# Designing a minibinder for a Coprococcus JAB domain

The target is a JAB domain-containing protein from an unclassified Coprococcus.

Target sequence: MRRKDISSKDSPGVCISGCVYHDIMKTIGSVSPEMGGILGVRGNIIEKFFFDGQHSSYEKKESVYIPDISKLNSVLQSWYEEGITFAGVIHSHPLDMRKLSAADVVYANRIMKENGLKYVHFPLVFPDDGTIIWYEVSSGGAVNELTYEVKKDF

Starting minibinder: QFLSEYPRSDAEAAYEALEYAIEDGGDETLEALADDFSLSDAESLYERAESPEQREAAERVIERRRR

Structure prediction before any mutation:
């Protein structure tokens, strides 16, 4: 059961290229939430980021990130041809919204189910303090926080 | 490698999340839903439910919200 474990230093890590980290913080991390995009991985390193963009309306909520799936799927096809696979969705939150919403978790589950994935990365960026919480969503909507490492010269 | 559409409404997301939680036993999904919805919103989901399964799911959100 998920509550049984006392999380320690055993959490899995994520490696992200320095160039990708910089680009994330320069775009998503530098404007008011919510902004978002997608991440691509080669081997075990997040080596691609595509900034999708801008605030959307969602029912009664203003400034929500809604992925532009037509555009993003074209980007993913291009990445596939380069040997880059989809790793996850990244978007920003205000500092007081530290968790993925239910809609985010459902979205992660949709992606996993449609693509036969066991997990998907879903990091939250907080522009107000320049930090990231690196969430991973796995089957059934389980959400785990991972550590991450930025690799120099990538 | 196909991104899916984002849920079109909070109600759509709520019912779908509850189906995943029931199917896979994910209590964390139910906690996320309870955090996202006010009691009034959860009661509205119950009233607008179109199936017994959706109604039961909405009822579980209501119960968790009251805890």
């Amino acid at each position: 059961m998920r509550r049984k474990d006392i999380s320690s230093k055993d959490s899995p890590g994520v490696c992200i290229s320095g160039c990708v980290y910089h680009d994330i913080m320069k775009t998503i991390g530098s404007v008011s939430p919510e902004m978002g995009g997608i991440l691509g991985v080669r081997g075990n390193i997040i080596e691609k980021f595509f900034f999708d963009g801008q605030h959307s309306s969602y029912e009664k909520k203003e400034s929500v990130y809604i992925p532009d799936i037509s555009k993003l799927n074209s980007v993913l096809q291009s990445w596939y041809e380069e040997g880059i696979t989809f790793a996850g969705v990244i978007h920003s939150h205000p500092l007081d919204m530290r968790k993925l919403s239910a809609a985010d978790v459902v979205y992660a589950n949709r992606i996993m189910k449609e693509n036969g994935l066991k997990y998907v990365h879903f990091p939250l960026v907080f522009p107000d303090d320049g930090t990231i919480i690196w969430y991973e969503v796995s089957s059934g909507g389980a959400v785990n926080e991972l550590t991450y490492e930025v690799k120099k010269d990538f | 490698q196909f991104l899916s559409e984002y849920p079109r409404s909070d109600a759509e997301a709520a019912y779908e999340a509850l189906e995943y939680a029931i199917e896979d036993g994910g209590d964390e999904t139910l906690e996320a839903l309870a955090d996202d919805f006010s009691l009034s919103d959860a009661e509205s989901l119950y009233e607008r439910a179109e199936s017994p399964e959706q109604r039961e799911a909405a009822e579980r959100v209501i119960e968790r919200r009251r805890r």

Every structure and binding effect described here is computed, and none has been measured.

## The N-terminal loop and its neighboring helices

The first mutant is F2M+Y6M. In the binder's N-terminal loop, Phe2 makes a backbone hydrogen bond to the target's Asn115, while Tyr6 lies against Ile66, Pro67, Ala103 and Tyr107 and hydrogen-bonds to Asp104. The variant shows greatly reduced predicted binding, with no reliable placement on the target. Flexible methionines may be poor substitutes for these rings, though either could be responsible.

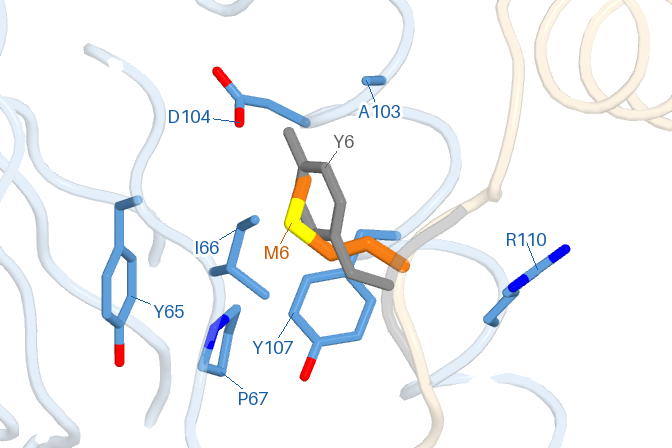
Y6M near the target's Pro67, Asp104 and Tyr107, with the old side chain in gray, the new one in orange and target residues in blue. Only one of the repeated predictions is pictured each time, with dashes for its possible hydrogen bonds; the description keeps to bonds found in a majority of the models.

D10H+T29I changes Asp10 in helix 1, which has no lasting contact, and Thr29 in helix 2, which hydrogen-bonds to the backbone of the target's Gly140. According to the structural model, the pair increases binding, and this becomes the working design. His10 meets the target's Tyr58, Glu59 and Glu62, hydrogen-bonding to both glutamates, and Ile29 rests on Val105. Removing a negative charge near acidic residues and adding a hydrophobic contact could both help.

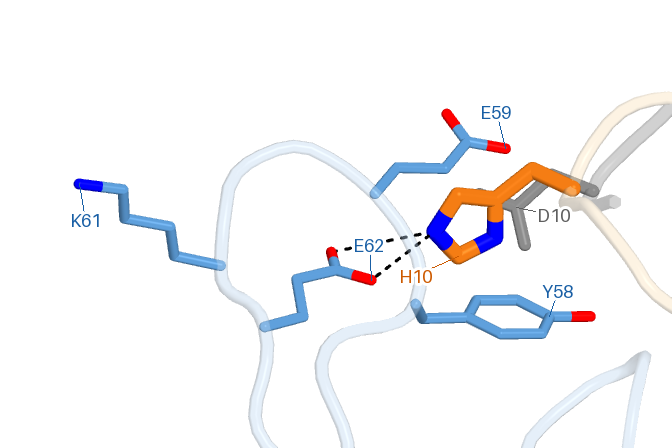
D10H beside the target's Tyr58, Glu59 and Glu62.

Next comes L3E+E5K+E12D. Leu3 nestles among the target's Leu72, Leu76, Phe86 and Ile111, while Glu5 binds Arg110 through a backbone hydrogen bond and Glu12 through a salt bridge. Relative to the working design, the predicted interaction is far weaker, and no convincing complex forms. Burying a charge in Leu3's hydrophobic pocket is a likely cost, and the shorter Asp12 may struggle to reach the arginine.

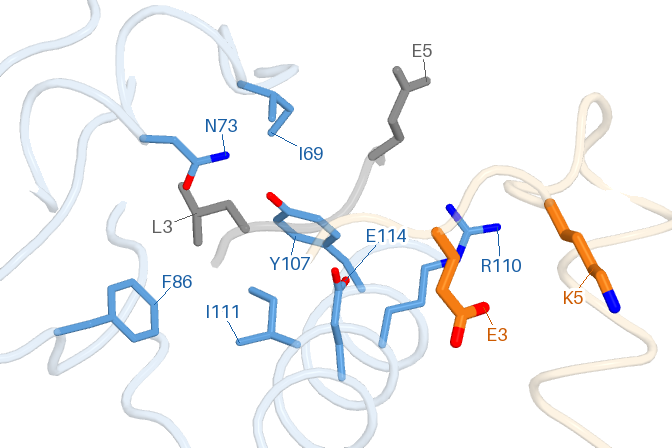
L3E and E5K overlaid on the earlier design's pose, near the target's Phe86, Arg110 and Ile111.

In Y6P+E28N, the outgoing tyrosine covers a broad target patch around Pro67 and Tyr107, and Glu28 lies against Gly141 and Ala142. The combination seems to diminish predicted affinity sharply. Pro6 keeps only Pro67 and Tyr107, Asn28 merely grazes Gly140 and Gly141, and the binder's His10 loses its bond to Glu62. In this setting, nothing appears to make up for the lost contacts.

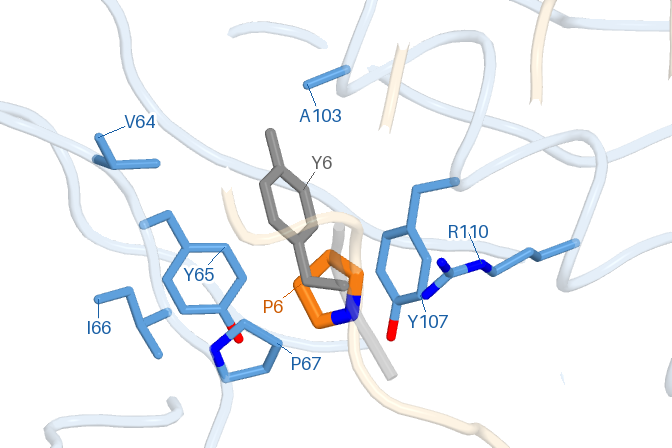
Y6P among the target's Ile66, Pro67, Ala103 and Tyr107.

Q1M+E5Y+D36E replaces Gln1, which brushes the target's Asn73 and Asn115; Glu5, with its backbone bond to Arg110; and Asp36, which touches Ser101 and bonds to the backbone of Ala102. The predicted outcome is a less stable complex. Yet Met1 reaches the target's Leu76, Phe86 and Leu117, Tyr5 adds Ile69, and Glu36 keeps the hydrogen bond. The binder's Tyr6 slips off Val64, but the contacts do not really explain the decline.

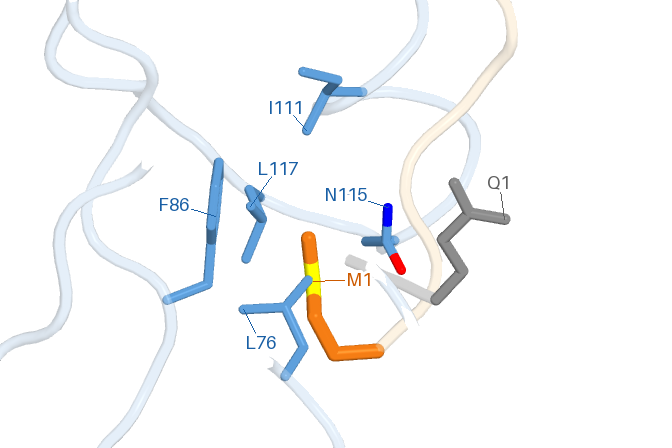
Q1M near the target's Leu76, Phe86 and Leu117, with the old binder overlaid on the new pose.

S9V+E28V puts valine in place of Ser9, which has a backbone hydrogen bond to the target's Tyr58, and Glu28, which sits on Gly141 and Ala142. This variant shows much poorer predicted binding and no dependable docking position. Both residues lie near the start of a helix, where serine and glutamate are often stabilizing, so the valines may disturb the binder's own shape.

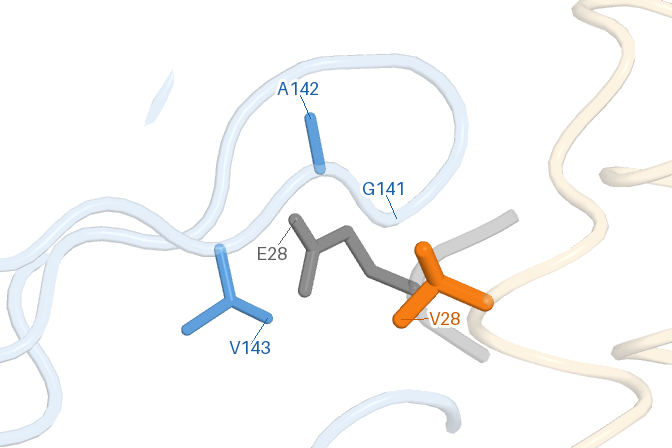
E28V beside the target's Gly141, Ala142 and Val143.

## Helix 1 and the loop leading into it

A11G+E16L+A17R falls entirely within helix 1. Ala11 and Ala17 only skim the target's Glu59 and Val106, respectively, while Glu16 leans on Val106 and forms a salt bridge with Arg110. In the model, binding drops steeply and the binder finds no settled position. Glycine may loosen the helix, leucine cannot hydrogen-bond to Arg110, and a bulky Arg17 may not fit.

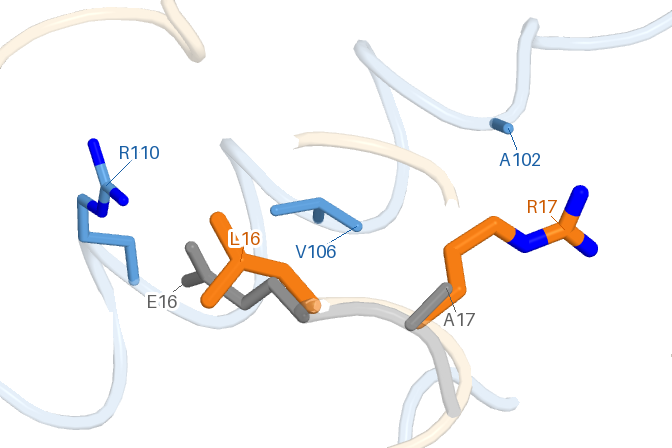
E16L and A17R near the target's Ala102, Val106 and Arg110.

R8M+A17E alters two residues with only glancing contacts, Arg8 to the target's Tyr58 and Ala17 to Val106. Compared with the working design, the computed interaction is much weaker, again without a trustworthy pose. Both mutants with a larger, charged residue at position 17 fare badly, suggesting a tight, nonpolar spot, although neither tests it alone.

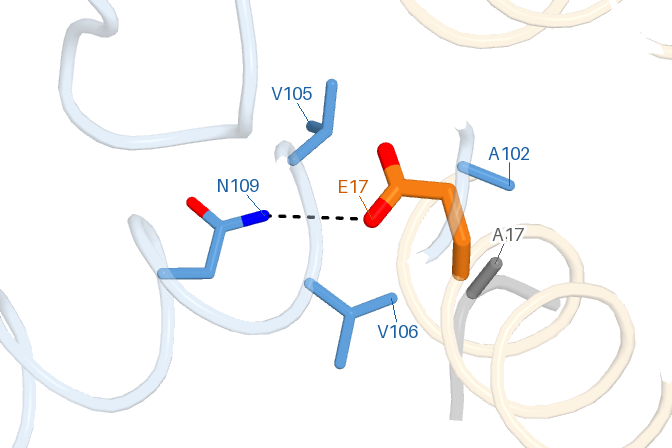
A17E facing the target's Val105, Val106 and Asn109.

E5D+R8K preserves both charges. Glu5 provides the backbone bond to the target's Arg110, and Arg8 hardly reaches Tyr58. The pair seems to leave predicted affinity about intact, and the working design stays as it is. Asp5 and Lys8 repeat the old contacts, probably because neither depends much on the exact side chain.

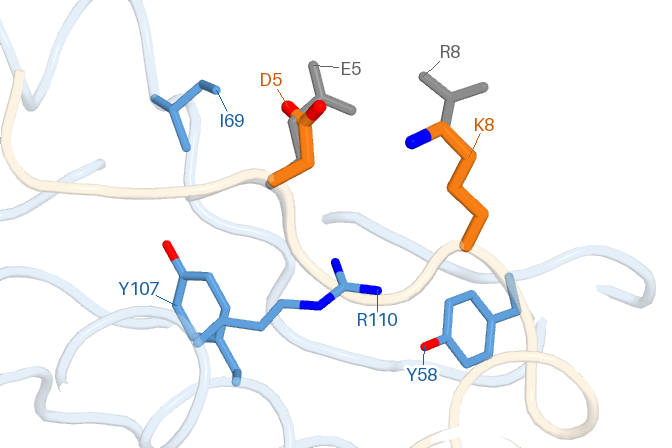
E5D and R8K with the target's Tyr58, Ile69 and Arg110.

Y6H+S9Q+E16M swaps out Tyr6, with its broad packing and bond to the target's Asp104; Ser9, with its backbone bond to Tyr58; and Glu16, with its salt bridge to Arg110. The modelled result is a severely destabilized complex with no well-defined arrangement. Methionine gives Arg110 no polar partner, and histidine covers less surface than tyrosine, but their effects cannot be separated from that of Gln9.

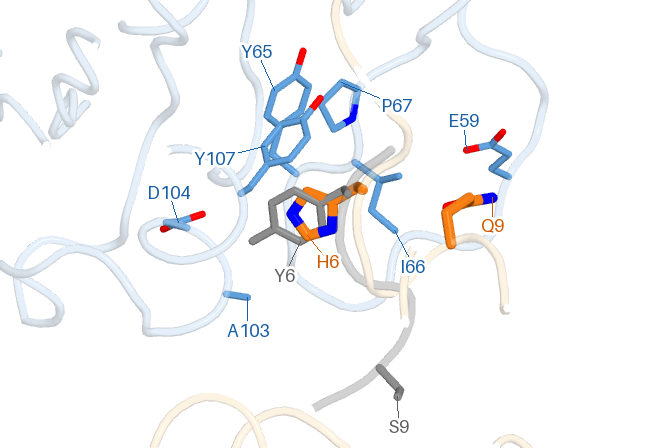
Y6H and S9Q near the target's Glu59, Pro67, Asp104 and Tyr107.

P7M+A32Y enlarges Pro7, which fits against the target's Ala103, Val106, Tyr107 and Arg110, and Ala32, which touches Ala102. The variant shows markedly reduced predicted binding. Met7 keeps that packing but loses a backbone bond to Tyr58, while Tyr32 spreads across Leu100, Ala102, Val105 and Val143. The binder's Tyr6, His10 and Glu16 each give up a contact, so a floppier loop or the bulky tyrosine may be shifting the fit.

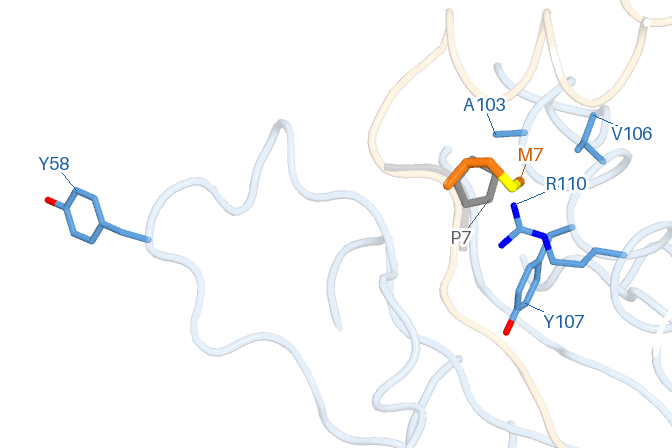
P7M against the target's Ala103, Val106, Tyr107 and Arg110.

E5D+A13L revisits Glu5, with its backbone bond to the target's Arg110, and changes Ala13, which rests on Ala103. According to the model, binding decreases. Asp5 keeps its bond and Leu13 adds Val106, but the binder's Tyr6 loses Val64, Ala103 and Asp104. Since E5D was tolerated alongside R8K, leucine is the likelier cause, perhaps by crowding the tyrosine.

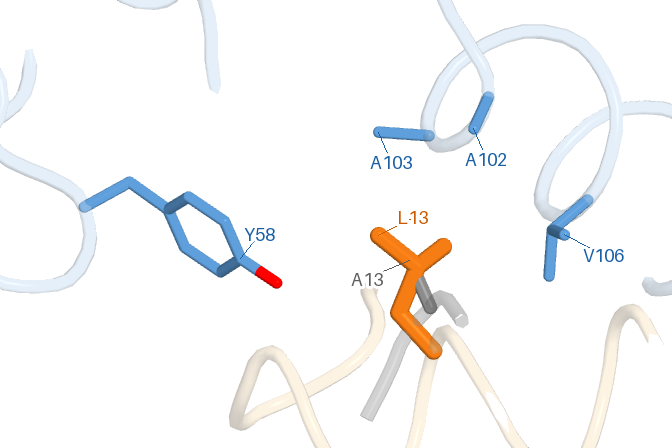
A13L near the target's Ala102, Ala103 and Val106.

## The loop's backbone and the edges of the interface

E5P+Y6P+A13T replaces Glu5 and its neighbor Tyr6, which spans the target's Pro67 and Tyr107 patch, along with Ala13 over Ala103. Relative to the working design, the predicted interaction is stronger, and all three mutations are carried forward. Pro5 retains the backbone bond to Arg110 and adds Ile69, Pro6 touches Pro67 and Tyr107, and Thr13 contacts Ala102, Ala103 and Val106.

Y6P fared badly alongside E28N, so context evidently matters. Consecutive prolines at positions 5 to 7 may hold the loop in its bound shape, while threonine may fill some of the room the tyrosine leaves.

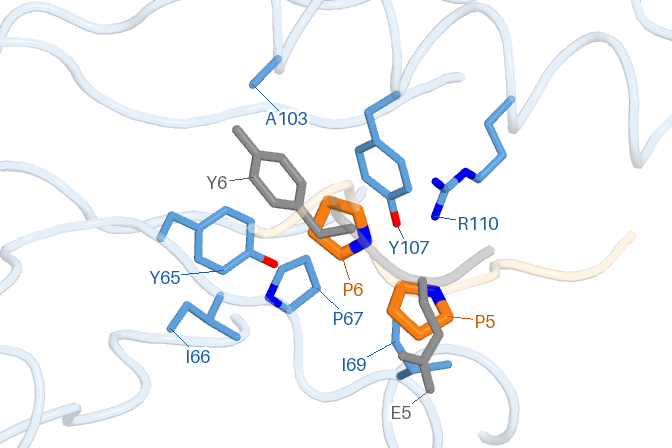
E5P and Y6P along the target's Pro67, Ile69, Tyr107 and Arg110.

In S4K+P6S+R8Q, the original Ser4 hydrogen-bonds to the target's Glu114 and, through the backbone, to Tyr107. Pro6 sits on Pro67 and Tyr107, and Arg8 grazes Ile66. The mutant seems to lose a great deal of predicted affinity. Lys4 lies against Arg110 and Glu114 without the Glu114 hydrogen bond, Ser6 keeps proline's contacts, and Gln8 stays peripheral. The missing bond, a positive charge beside Arg110 or a looser loop could each contribute.

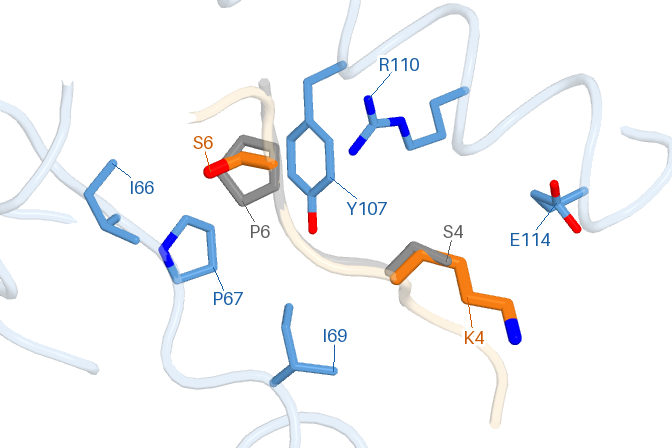
S4K and P6S near the target's Pro67, Tyr107, Arg110 and Glu114.

F2K+D24N changes Phe2, with its backbone bond to the target's Asn115, and Asp24, which forms a salt bridge with Lys113 and touches Gly140. The computed outcome is a far less stable complex. Lys2 keeps the backbone bond, but Asn24 has no persistent contact, and the binder's Tyr20 also leaves Lys113. Losing the charge that holds this lysine is a plausible cause, though the missing phenyl ring may matter too.

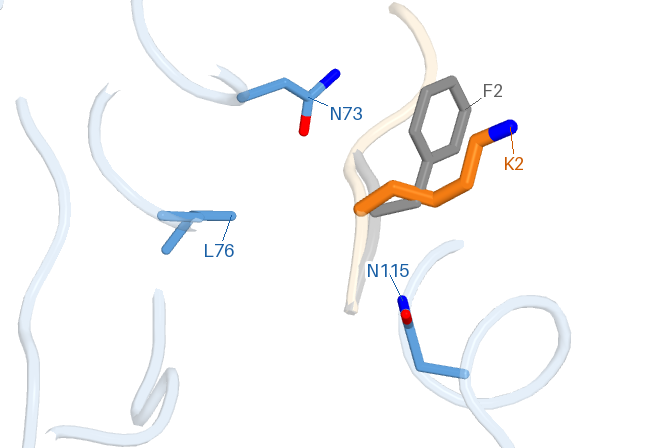
F2K beside the target's Asn73, Leu76 and Asn115.

E16Q+E28N turns two acids into amides. Glu16 touches the target's Val106 and pairs with Arg110, while Glu28 contacts Ala142 and bonds to the backbone of Val143. The variant shows improved predicted binding and becomes the working design. Gln16 keeps Val106 and hydrogen-bonds to Arg110, and Asn28 settles on Gly141 and Ala142. The binder's Tyr20 gains Arg110, and its Ile29 gains Asn109. A neutral partner may suffice for Arg110, and less negative charge may suit this acidic binder, but neither mutation can claim the gain alone.

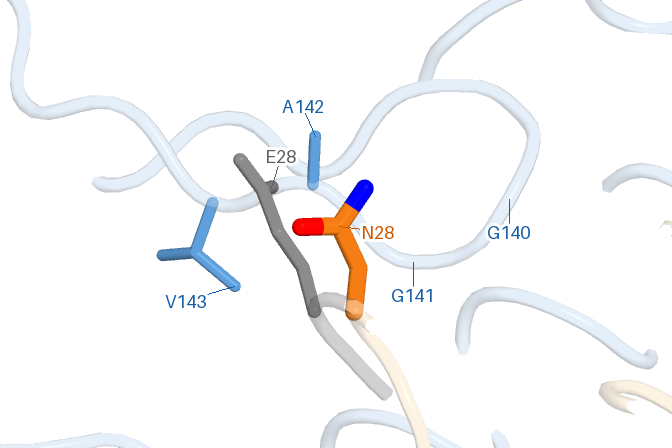
E28N beside the target's Gly140, Gly141, Ala142 and Val143.

P6D+F37M replaces Pro6, on the target's Pro67 and Tyr107, and Phe37, which has no regular target contact. The model predicts a large decrease in binding. Asp6 keeps only Tyr107, and Met37 stays out of the interface. The binder's Pro5 loses Ile69 and its Pro7 loses Ala103 and Val106, suggesting that breaking the proline run unseats the loop, although Met37 could also affect the fold.

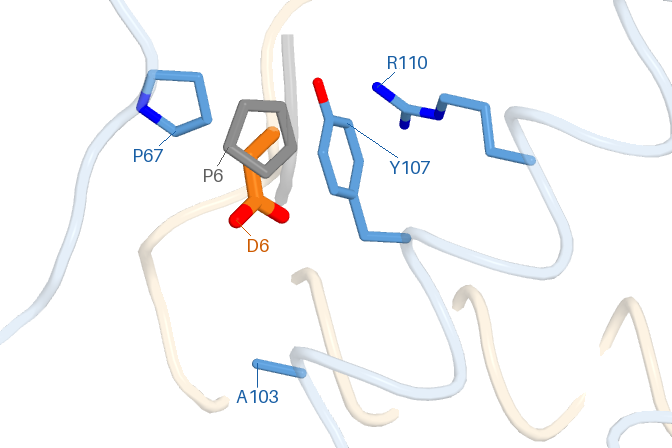
P6D near the target's Pro67, Ala103 and Tyr107.

## The interface as a whole

The best design carries E5P+Y6P+D10H+A13T+E16Q+E28N+T29I. It has a confidently modelled interface and is predicted to bind far better than the starting design.

Final sequence: QFLSPPPRSHAETAYQALEYAIEDGGDNILEALADDFSLSDAESLYERAESPEQREAAERVIERRRR

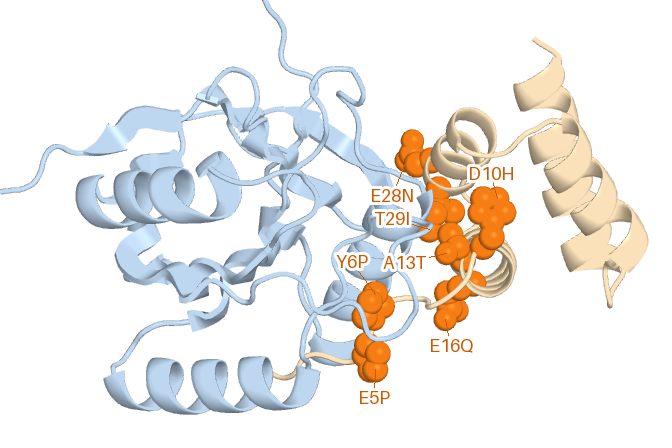
The final complex, with the target in pale blue, the binder in pale orange and side chains that differ from the start as orange spheres.

Because the mutations came in groups, the preferences at individual positions are inferences. The predictions favor a firm N-terminal loop, with hydrophobic Leu3 in the target's Leu72, Leu76, Phe86 and Ile111 pocket, small polar Ser4 bonding to Glu114, and prolines at 5 to 7 along Ile69, Pro67 and Tyr107.

On helix 1, they favor compact residues at 13 and 17, acidic Glu12 and polar Gln16 for the target's Arg110, and aromatic Tyr20 with acidic Glu23 and Asp24 around Lys113. His10 is retained, but its early contacts do not persist in the final model. Farther along, hydrophobic Ile29 covers the target's Val105 and Val106, Asn28 fits against Gly141 and Ala142, Asp35 pairs with Lys99, and Asp36 bonds to the backbone of Ala102.

The predictions argue against a charge at position 3, breaking the proline run, bulky residues at 13, 17 or 32, nonpolar residues at 16, and neutralizing Asp24. They also suggest that extra contacts are worth little when they unsettle the ones already in place.